Fitting a minibinder to 7,8-dihydro-8-oxoguanine-triphosphatase

A single tryptophan stood out at this binding site, carried on a loop near a set of largely hydrophobic strands. It belonged to the target, 7,8-dihydro-8-oxoguanine-triphosphatase from the Bacteroidota/Chlorobiota group. All structures and effects here were predicted by a model, so they are plausible but unverified by experiment.

Target: MAKKERSIRFGVYAVLKYKDKYILIQKGKGPFKGRWDLPGGKIDFGETPLQTLKREVLEETGLKLATYKLLSVEAYTFDGKNEEYHHVGVMYEAEAKGIKGLKREPDGNDSYGAEVFTKKEMRKLKLTPLAKKSFERNLSWQKQKKYTDWNRTSRLRSV

Starting 83-residue minibinder: MSERDKEYSEFKIILEYLKKNFPEESKQDRKLLKFFEEMFDGAISKGGSEEDIDEILQIIKLILKRFYPEEYPELEELLEKRR

The two are predicted to dock like this:
Amino acid sequence: MAKKERSIRFGVYAVLKYKDKYILIQKGKGPFKGRWDLPGGKIDFGETPLQTLKREVLEETGLKLATYKLLSVEAYTFDGKNEEYHHVGVMYEAEAKGIKGLKREPDGNDSYGAEVFTKKEMRKLKLTPLAKKSFERNLSWQKQKKYTDWNRTSRLRSV
Amino acid sequence: MSERDKEYSEFKIILEYLKKNFPEESKQDRKLLKFFEEMFDGAISKGGSEEDIDEILQIIKLILKRFYPEEYPELEELLEKRR
């Protein structure tokens, strides 16, 4: 019986707005397939977090950033059958330059496409853990009760 | 002291504090240290601006506050004394 892999992952993500609306991507694979996530992804070797942010947002949404600001760090753990990982997300608040060219179609990779949501519409979405935690911390949303006890299972060394 | 020198000194203080107070017995702590080193050294080698490096240091601090909230105030005091 193979031992379960443990890892820590670092990514950069945007709470991406255009005017009063939010741009999210739908996960196309992995344990959260079908859930809506913040645009973003893993930091490539040698990239700064901002370089990663700009690259991932452009790749996943087709949009360029007008403004960006470091916002917070969020984390969760995932305990699956074949892997256990601690995901650390560096969050930026960002504004898109425009909405023209938004990639609404699957990219043949990790994303089923991007969409635009009002704040009310977002509250009804099934979000990834990072997106949910980011909105709860940074937008004063009520905590959703599913998969939200990340402090109990996601603590690093000090636990 | 130049801004680059201050940034480098601050990074060294962070690393020394972590190595002294959080020995490398935990796989998670080792991966975290490696991630910090790779982020910082990568930005330097790619000619990152002083603003890029400062942002990396702020991110490192946010991660440390998130995962070591009880220890972070001592580290913060050390950083302030060296400014």

The tryptophan was the target's Trp150. Binder helix 2 lay against target Ile8, Phe10 and Ile43, while helix 3 covered target Pro49, Leu70, Val73 and Val88. Each binder mutant was made from, and compared with, the best design so far, called the template.

With G42T in helix 2 and R66Q in helix 3, predicted affinity rose. Threonine rested against the target's Gly46 and Glu47, a loop that glycine had only grazed. Binder Arg66 had touched target Trp150 but sat near the positive Arg137; glutamine instead hydrogen-bonded to the backbone of target Val73. Better packing, less repulsion or both may have helped, and this mutant became the template.

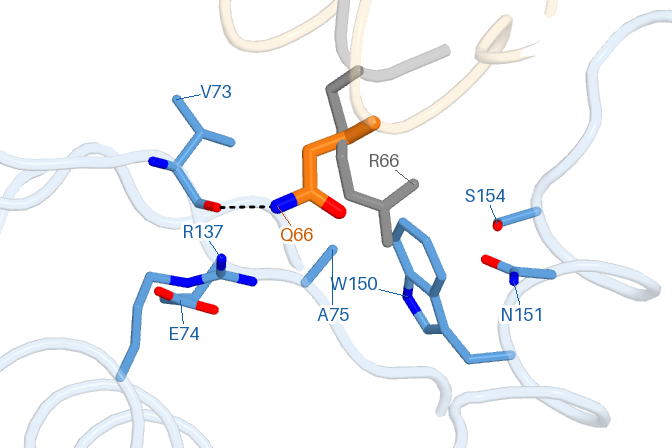
R66Q, with the old side chain gray, the new one orange, and target residues including Val73, Arg137 and Trp150 blue. These views use one predicted model apiece and draw its polar contacts as dashes; only those that persist from model to model count as bonds in the text.

The mutant carrying F35Y in helix 2 and L62Y in helix 3 was predicted to bind far worse. Binder Phe35 had contacted target Phe10 and Ile43, and binder Leu62 target Leu70, Ser72 and Val73. No reliable pose emerged, perhaps because these mostly nonpolar patches could not accommodate tyrosine's hydroxyl and bulk.

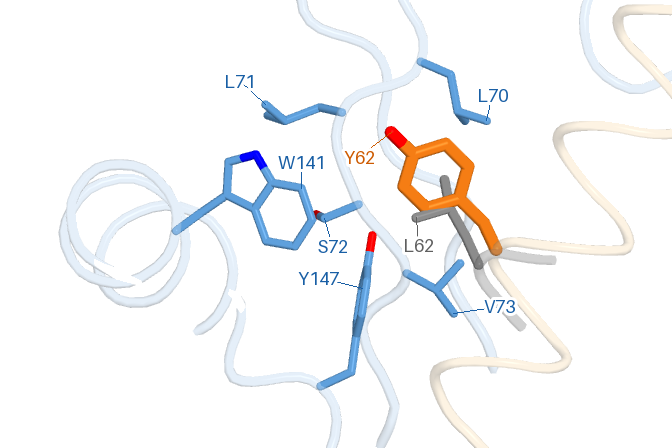
L62Y beside target Leu70, Ser72 and Val73.

E55L and Q58R, both in helix 3, were computed to be very unfavorable. Binder Glu55 had hydrogen-bonded to target Tyr92, which a leucine side chain cannot do, while binder Gln58 had just brushed target Leu70. The missing bond was a plausible cause, though the mutant could not be placed with confidence.

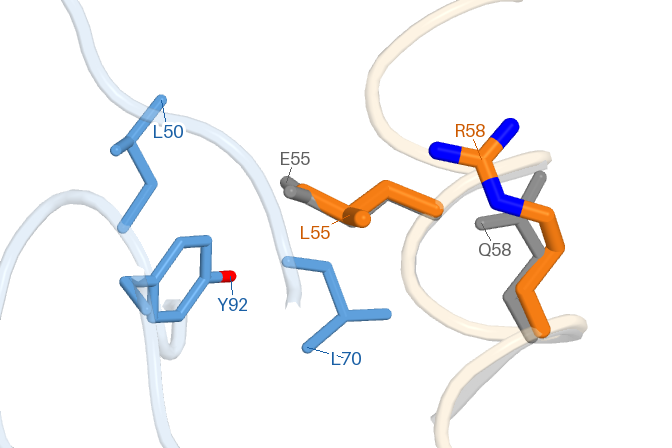
E55L and Q58R, laid onto the earlier pose, near target Leu50, Leu70 and Tyr92.

Predicted affinity fell with F22I in a loop and F67V in helix 3. Position 22 lost its contact with target Arg157. The ring at 67 had lain against target Ala75, His86, Val88 and Ser154, whereas valine scarcely reached the surface, and the binder shifted. Both replacements may have been too short.

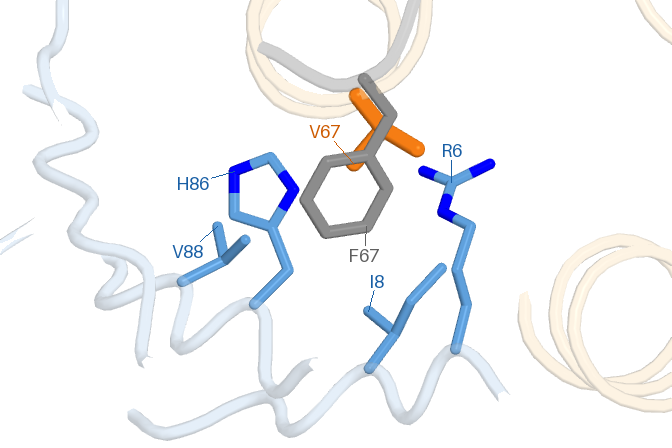
F67V near target Ile8, His86 and Val88, with the old binder laid onto the new pose.

K46N in helix 2 and I59F in helix 3 gave what was expected to be a much weaker binder. Lysine had hydrogen-bonded to target Gln51 and the Gly46 backbone, and isoleucine had nestled among target Pro49, Leu70 and Val90. The new pose was uncertain, but asparagine may have lacked reach, or phenylalanine room.

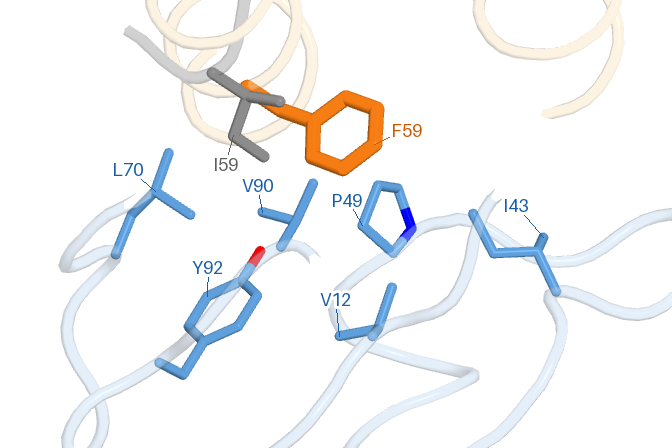
I59F among target residues including Pro49, Leu70 and Val90.

K31Q in helix 2 with E76M in helix 4 was computed to be favorable. Glutamine kept lysine's hydrogen bond to the backbone of target Ile8 and added contact with Ser7. A neutral amide plausibly suited this backbone, near the target's positive Arg6. Position 76 made no lasting contact before or after, though it could have contributed indirectly. Both mutations entered the template.

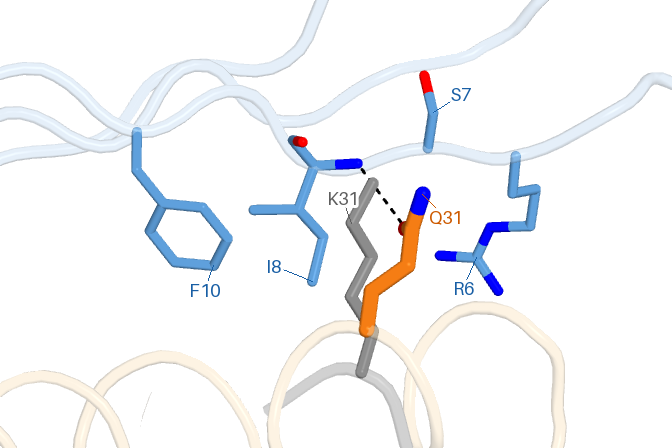
K31Q alongside target Arg6, Ser7, Ile8 and Phe10.

After Q31I and Q66S, predicted affinity fell steeply. The two glutamines had bonded to the target's backbone at Ile8 and Val73, respectively. Isoleucine has no polar group to offer and serine is much shorter, so both bonds may have gone, although there was no trustworthy pose to inspect.

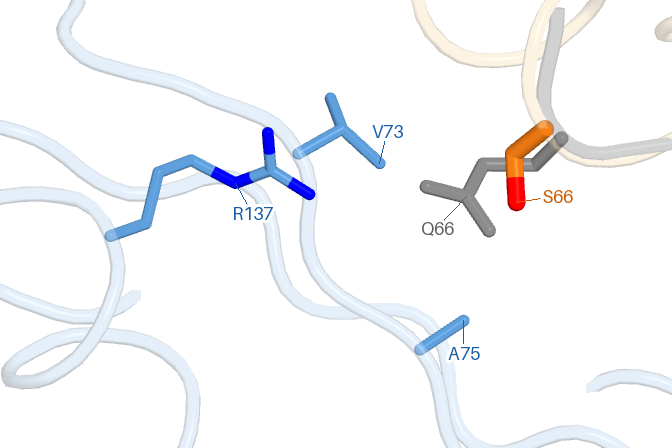
Q66S, laid onto the earlier pose, near target Val73, Ala75 and Arg137.

A mutant with A43Y in helix 2 and I63V in helix 3 was predicted to bind much worse. Tyrosine leaned on target Thr48 and Pro49, where alanine had made little contact. Valine kept target Val73 but lost Val88, and binder Lys27 lost its salt bridge to target Glu5. Extra loop contact apparently did not make up for these losses.

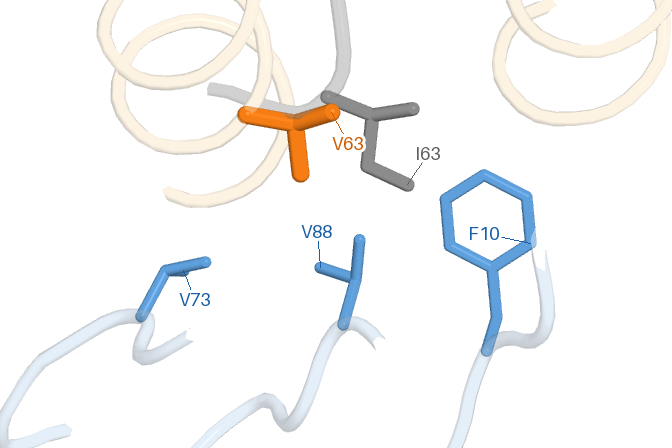
I63V beside target Phe10, Val73 and Val88.

The helix 2 pair L32S and F35L was computed to be strongly unfavorable. Serine only skimmed target Ile8 and Phe10, which its predecessor had covered, and position 35 no longer reached target Ile43. The binder moved, and its Gln31 lost the backbone bond. This patch seemed to need ample hydrophobic bulk.

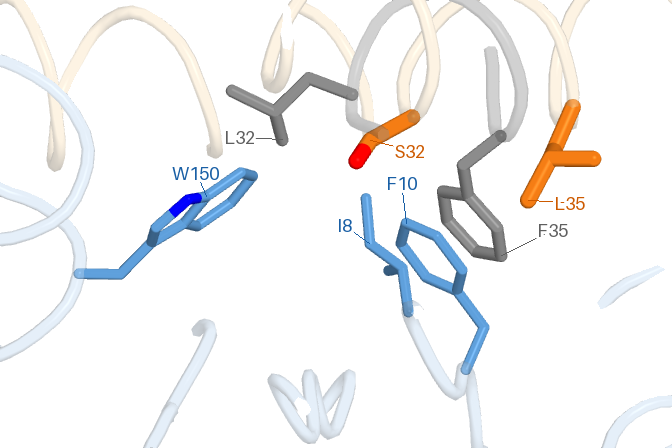
L32S and F35L with target Ile8, Phe10 and Trp150, the old binder laid onto the new pose.

Q28S in helix 2 and L62A in helix 3 were expected to make a weaker binder. Position 28 still touched target Ile8, while position 62 kept target Val73 but gave up Ser72. The smaller side chains probably buried less surface.

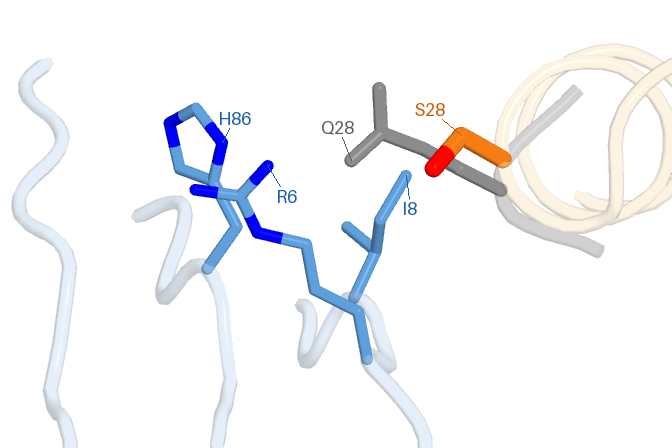
Q28S near target Arg6, Ile8 and His86.

With F35M and Q58K, predicted affinity fell. Methionine kept target Phe10 but exchanged Ile43 for Ile8, and lysine, like the glutamine before it, hardly met target Leu70. A flexible chain may have filled the hydrophobic patch less well than a flat ring.

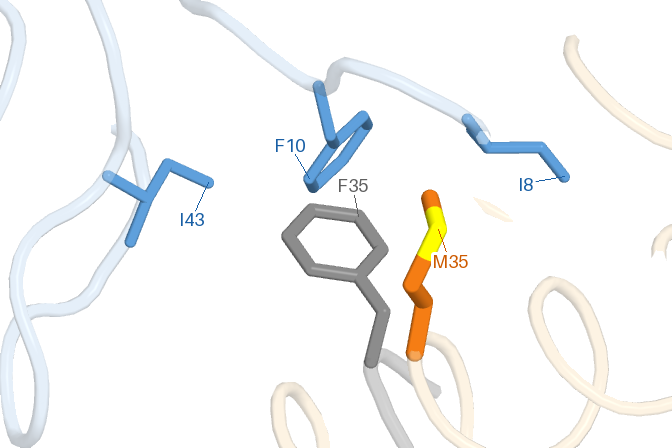
F35M against target Ile8, Phe10 and Ile43.

The mutant combining Q28E in helix 2 with K65Q and Q66E in helix 3 was predicted to bind better. In a shifted pose, binder Glu28 kept target Ile8, reached Lys4 and hydrogen-bonded to His86. Binder Gln65 lightly touched target Trp150, and binder Glu66 traded the backbone bond for contact with target Ala75.

Elsewhere, binder Lys27 swapped its salt bridge for a hydrogen bond to target Ser7, and binder Gln31 added one to the backbone of target Arg6. A more negative binder may have suited the target's nearby lysine and arginines. No mutation could be credited alone, and all three joined the template.

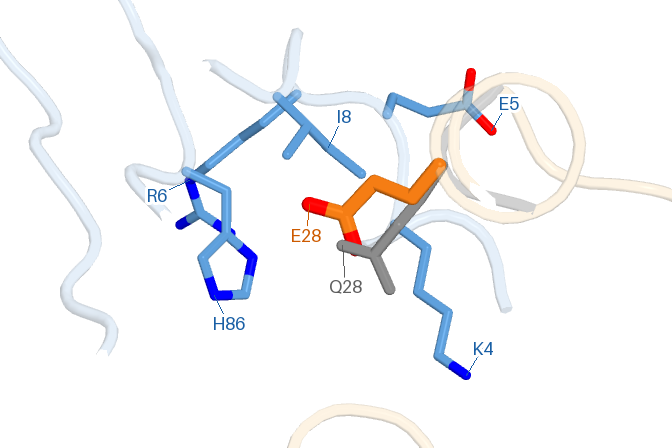
Q28E near target Lys4, Ile8 and His86, with the old binder laid onto the new pose.

E55Q and F67E lowered predicted affinity sharply. Glutamine preserved the bond to target Tyr92 but not the salt bridge that this template made with target Arg157. Glutamate at 67 hydrogen-bonded to target His86 and touched Leu156, but gave up the ring's contacts with Ile8 and Val88 as the pose changed. A polar bond was probably poor compensation for lost packing and charge pairing.

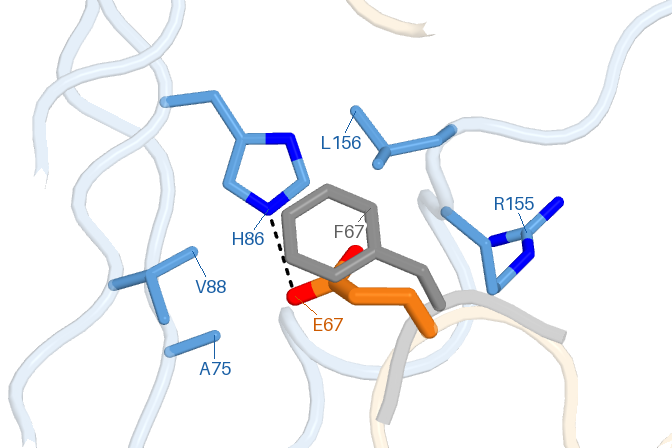
F67E near target His86, Val88 and Leu156, with the old binder laid onto the new pose.

F35L, together with I56N in helix 3 and Y72H in helix 4, was expected to give a far weaker binder. Leucine again missed target Ile43, asparagine nearly lost target Pro49, and histidine dropped tyrosine's hydrogen bond to target Trp150. The binder also shifted, and any of these losses could have mattered.

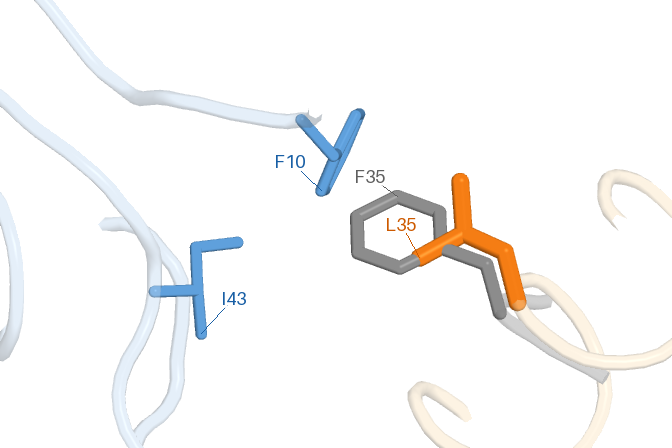
F35L beside target Phe10 and Ile43.

Pairing L15I in helix 1 with Y72H was computed to be unfavorable. Position 15 had no stable target contact in either form, while the bond to target Trp150 vanished again. That loss was the likelier cause, though an effect on the binder's fold remained possible.

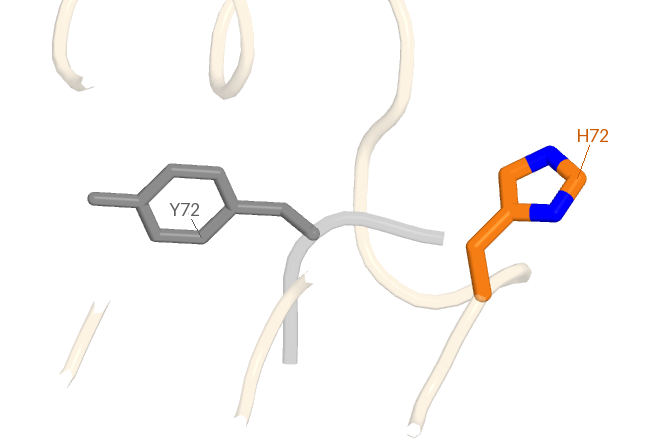
Y72H, with the old binder laid onto the new pose and no target residue close enough to draw.

The L32T, K46Q and I56N mutant was predicted to bind worse. Threonine held target Phe10 but lost Ile8, and asparagine again made little contact with target Pro49. Glutamine kept the backbone bond to target Gly46 and added a bond to Gln51. The pose moved, and thinner hydrophobic packing seemingly outweighed the gains.

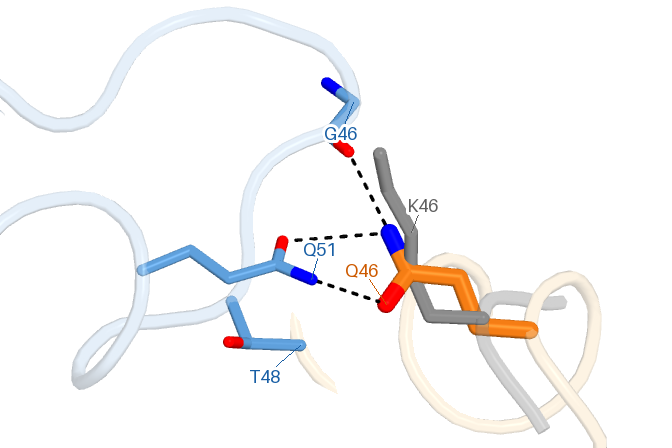
K46Q near target Gly46, Thr48 and Gln51, with the old binder laid onto the new pose.

The best design overall carried Q28E, K31Q, G42T, K65Q, R66E and E76M, and was predicted to bind far better than the start, with a confidently modelled interface.

Final design: MSERDKEYSEFKIILEYLKKNFPEESKEDRQLLKFFEEMFDTAISKGGSEEDIDEILQIIKLILQEFYPEEYPELMELLEKRR

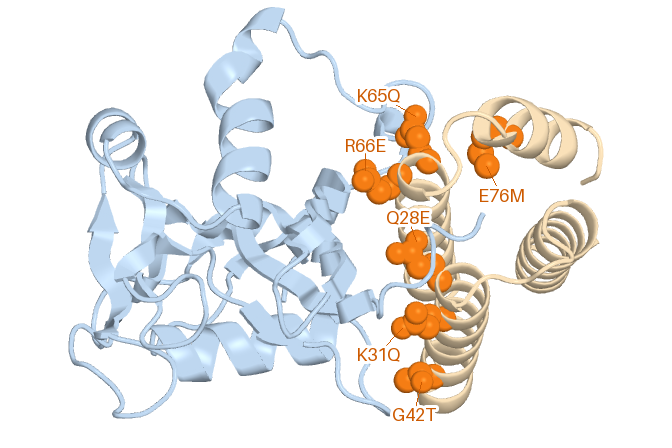
The final complex, with the target pale blue, the binder pale orange, and side chains that differ from the start as orange spheres.

For this target, the predictions favored a hydrophobic core on the binder: Leu32 and Phe35 over target Ile8, Phe10 and Ile43; isoleucines at 56 and 59 against target Pro49; Leu62 and Ile63 on target Val73; and Phe67 against target His86 and Val88. Around that core they favored polar binder residues: Gln31 bonding to the target's backbone, Thr42 on its Gly46 loop, Glu28 near its Lys4 and His86, Glu55 between its Tyr92 and Arg157, and Tyr72 reaching its Trp150. At binder position 66, the better designs had glutamine or glutamate in place of arginine.

Because mutations always came in groups, these preferences remain inferences. The patterns to avoid were shrinking the core side chains, making them polar, or putting larger rings at binder positions 43, 59 and 62, all of which accompanied lower predicted affinity.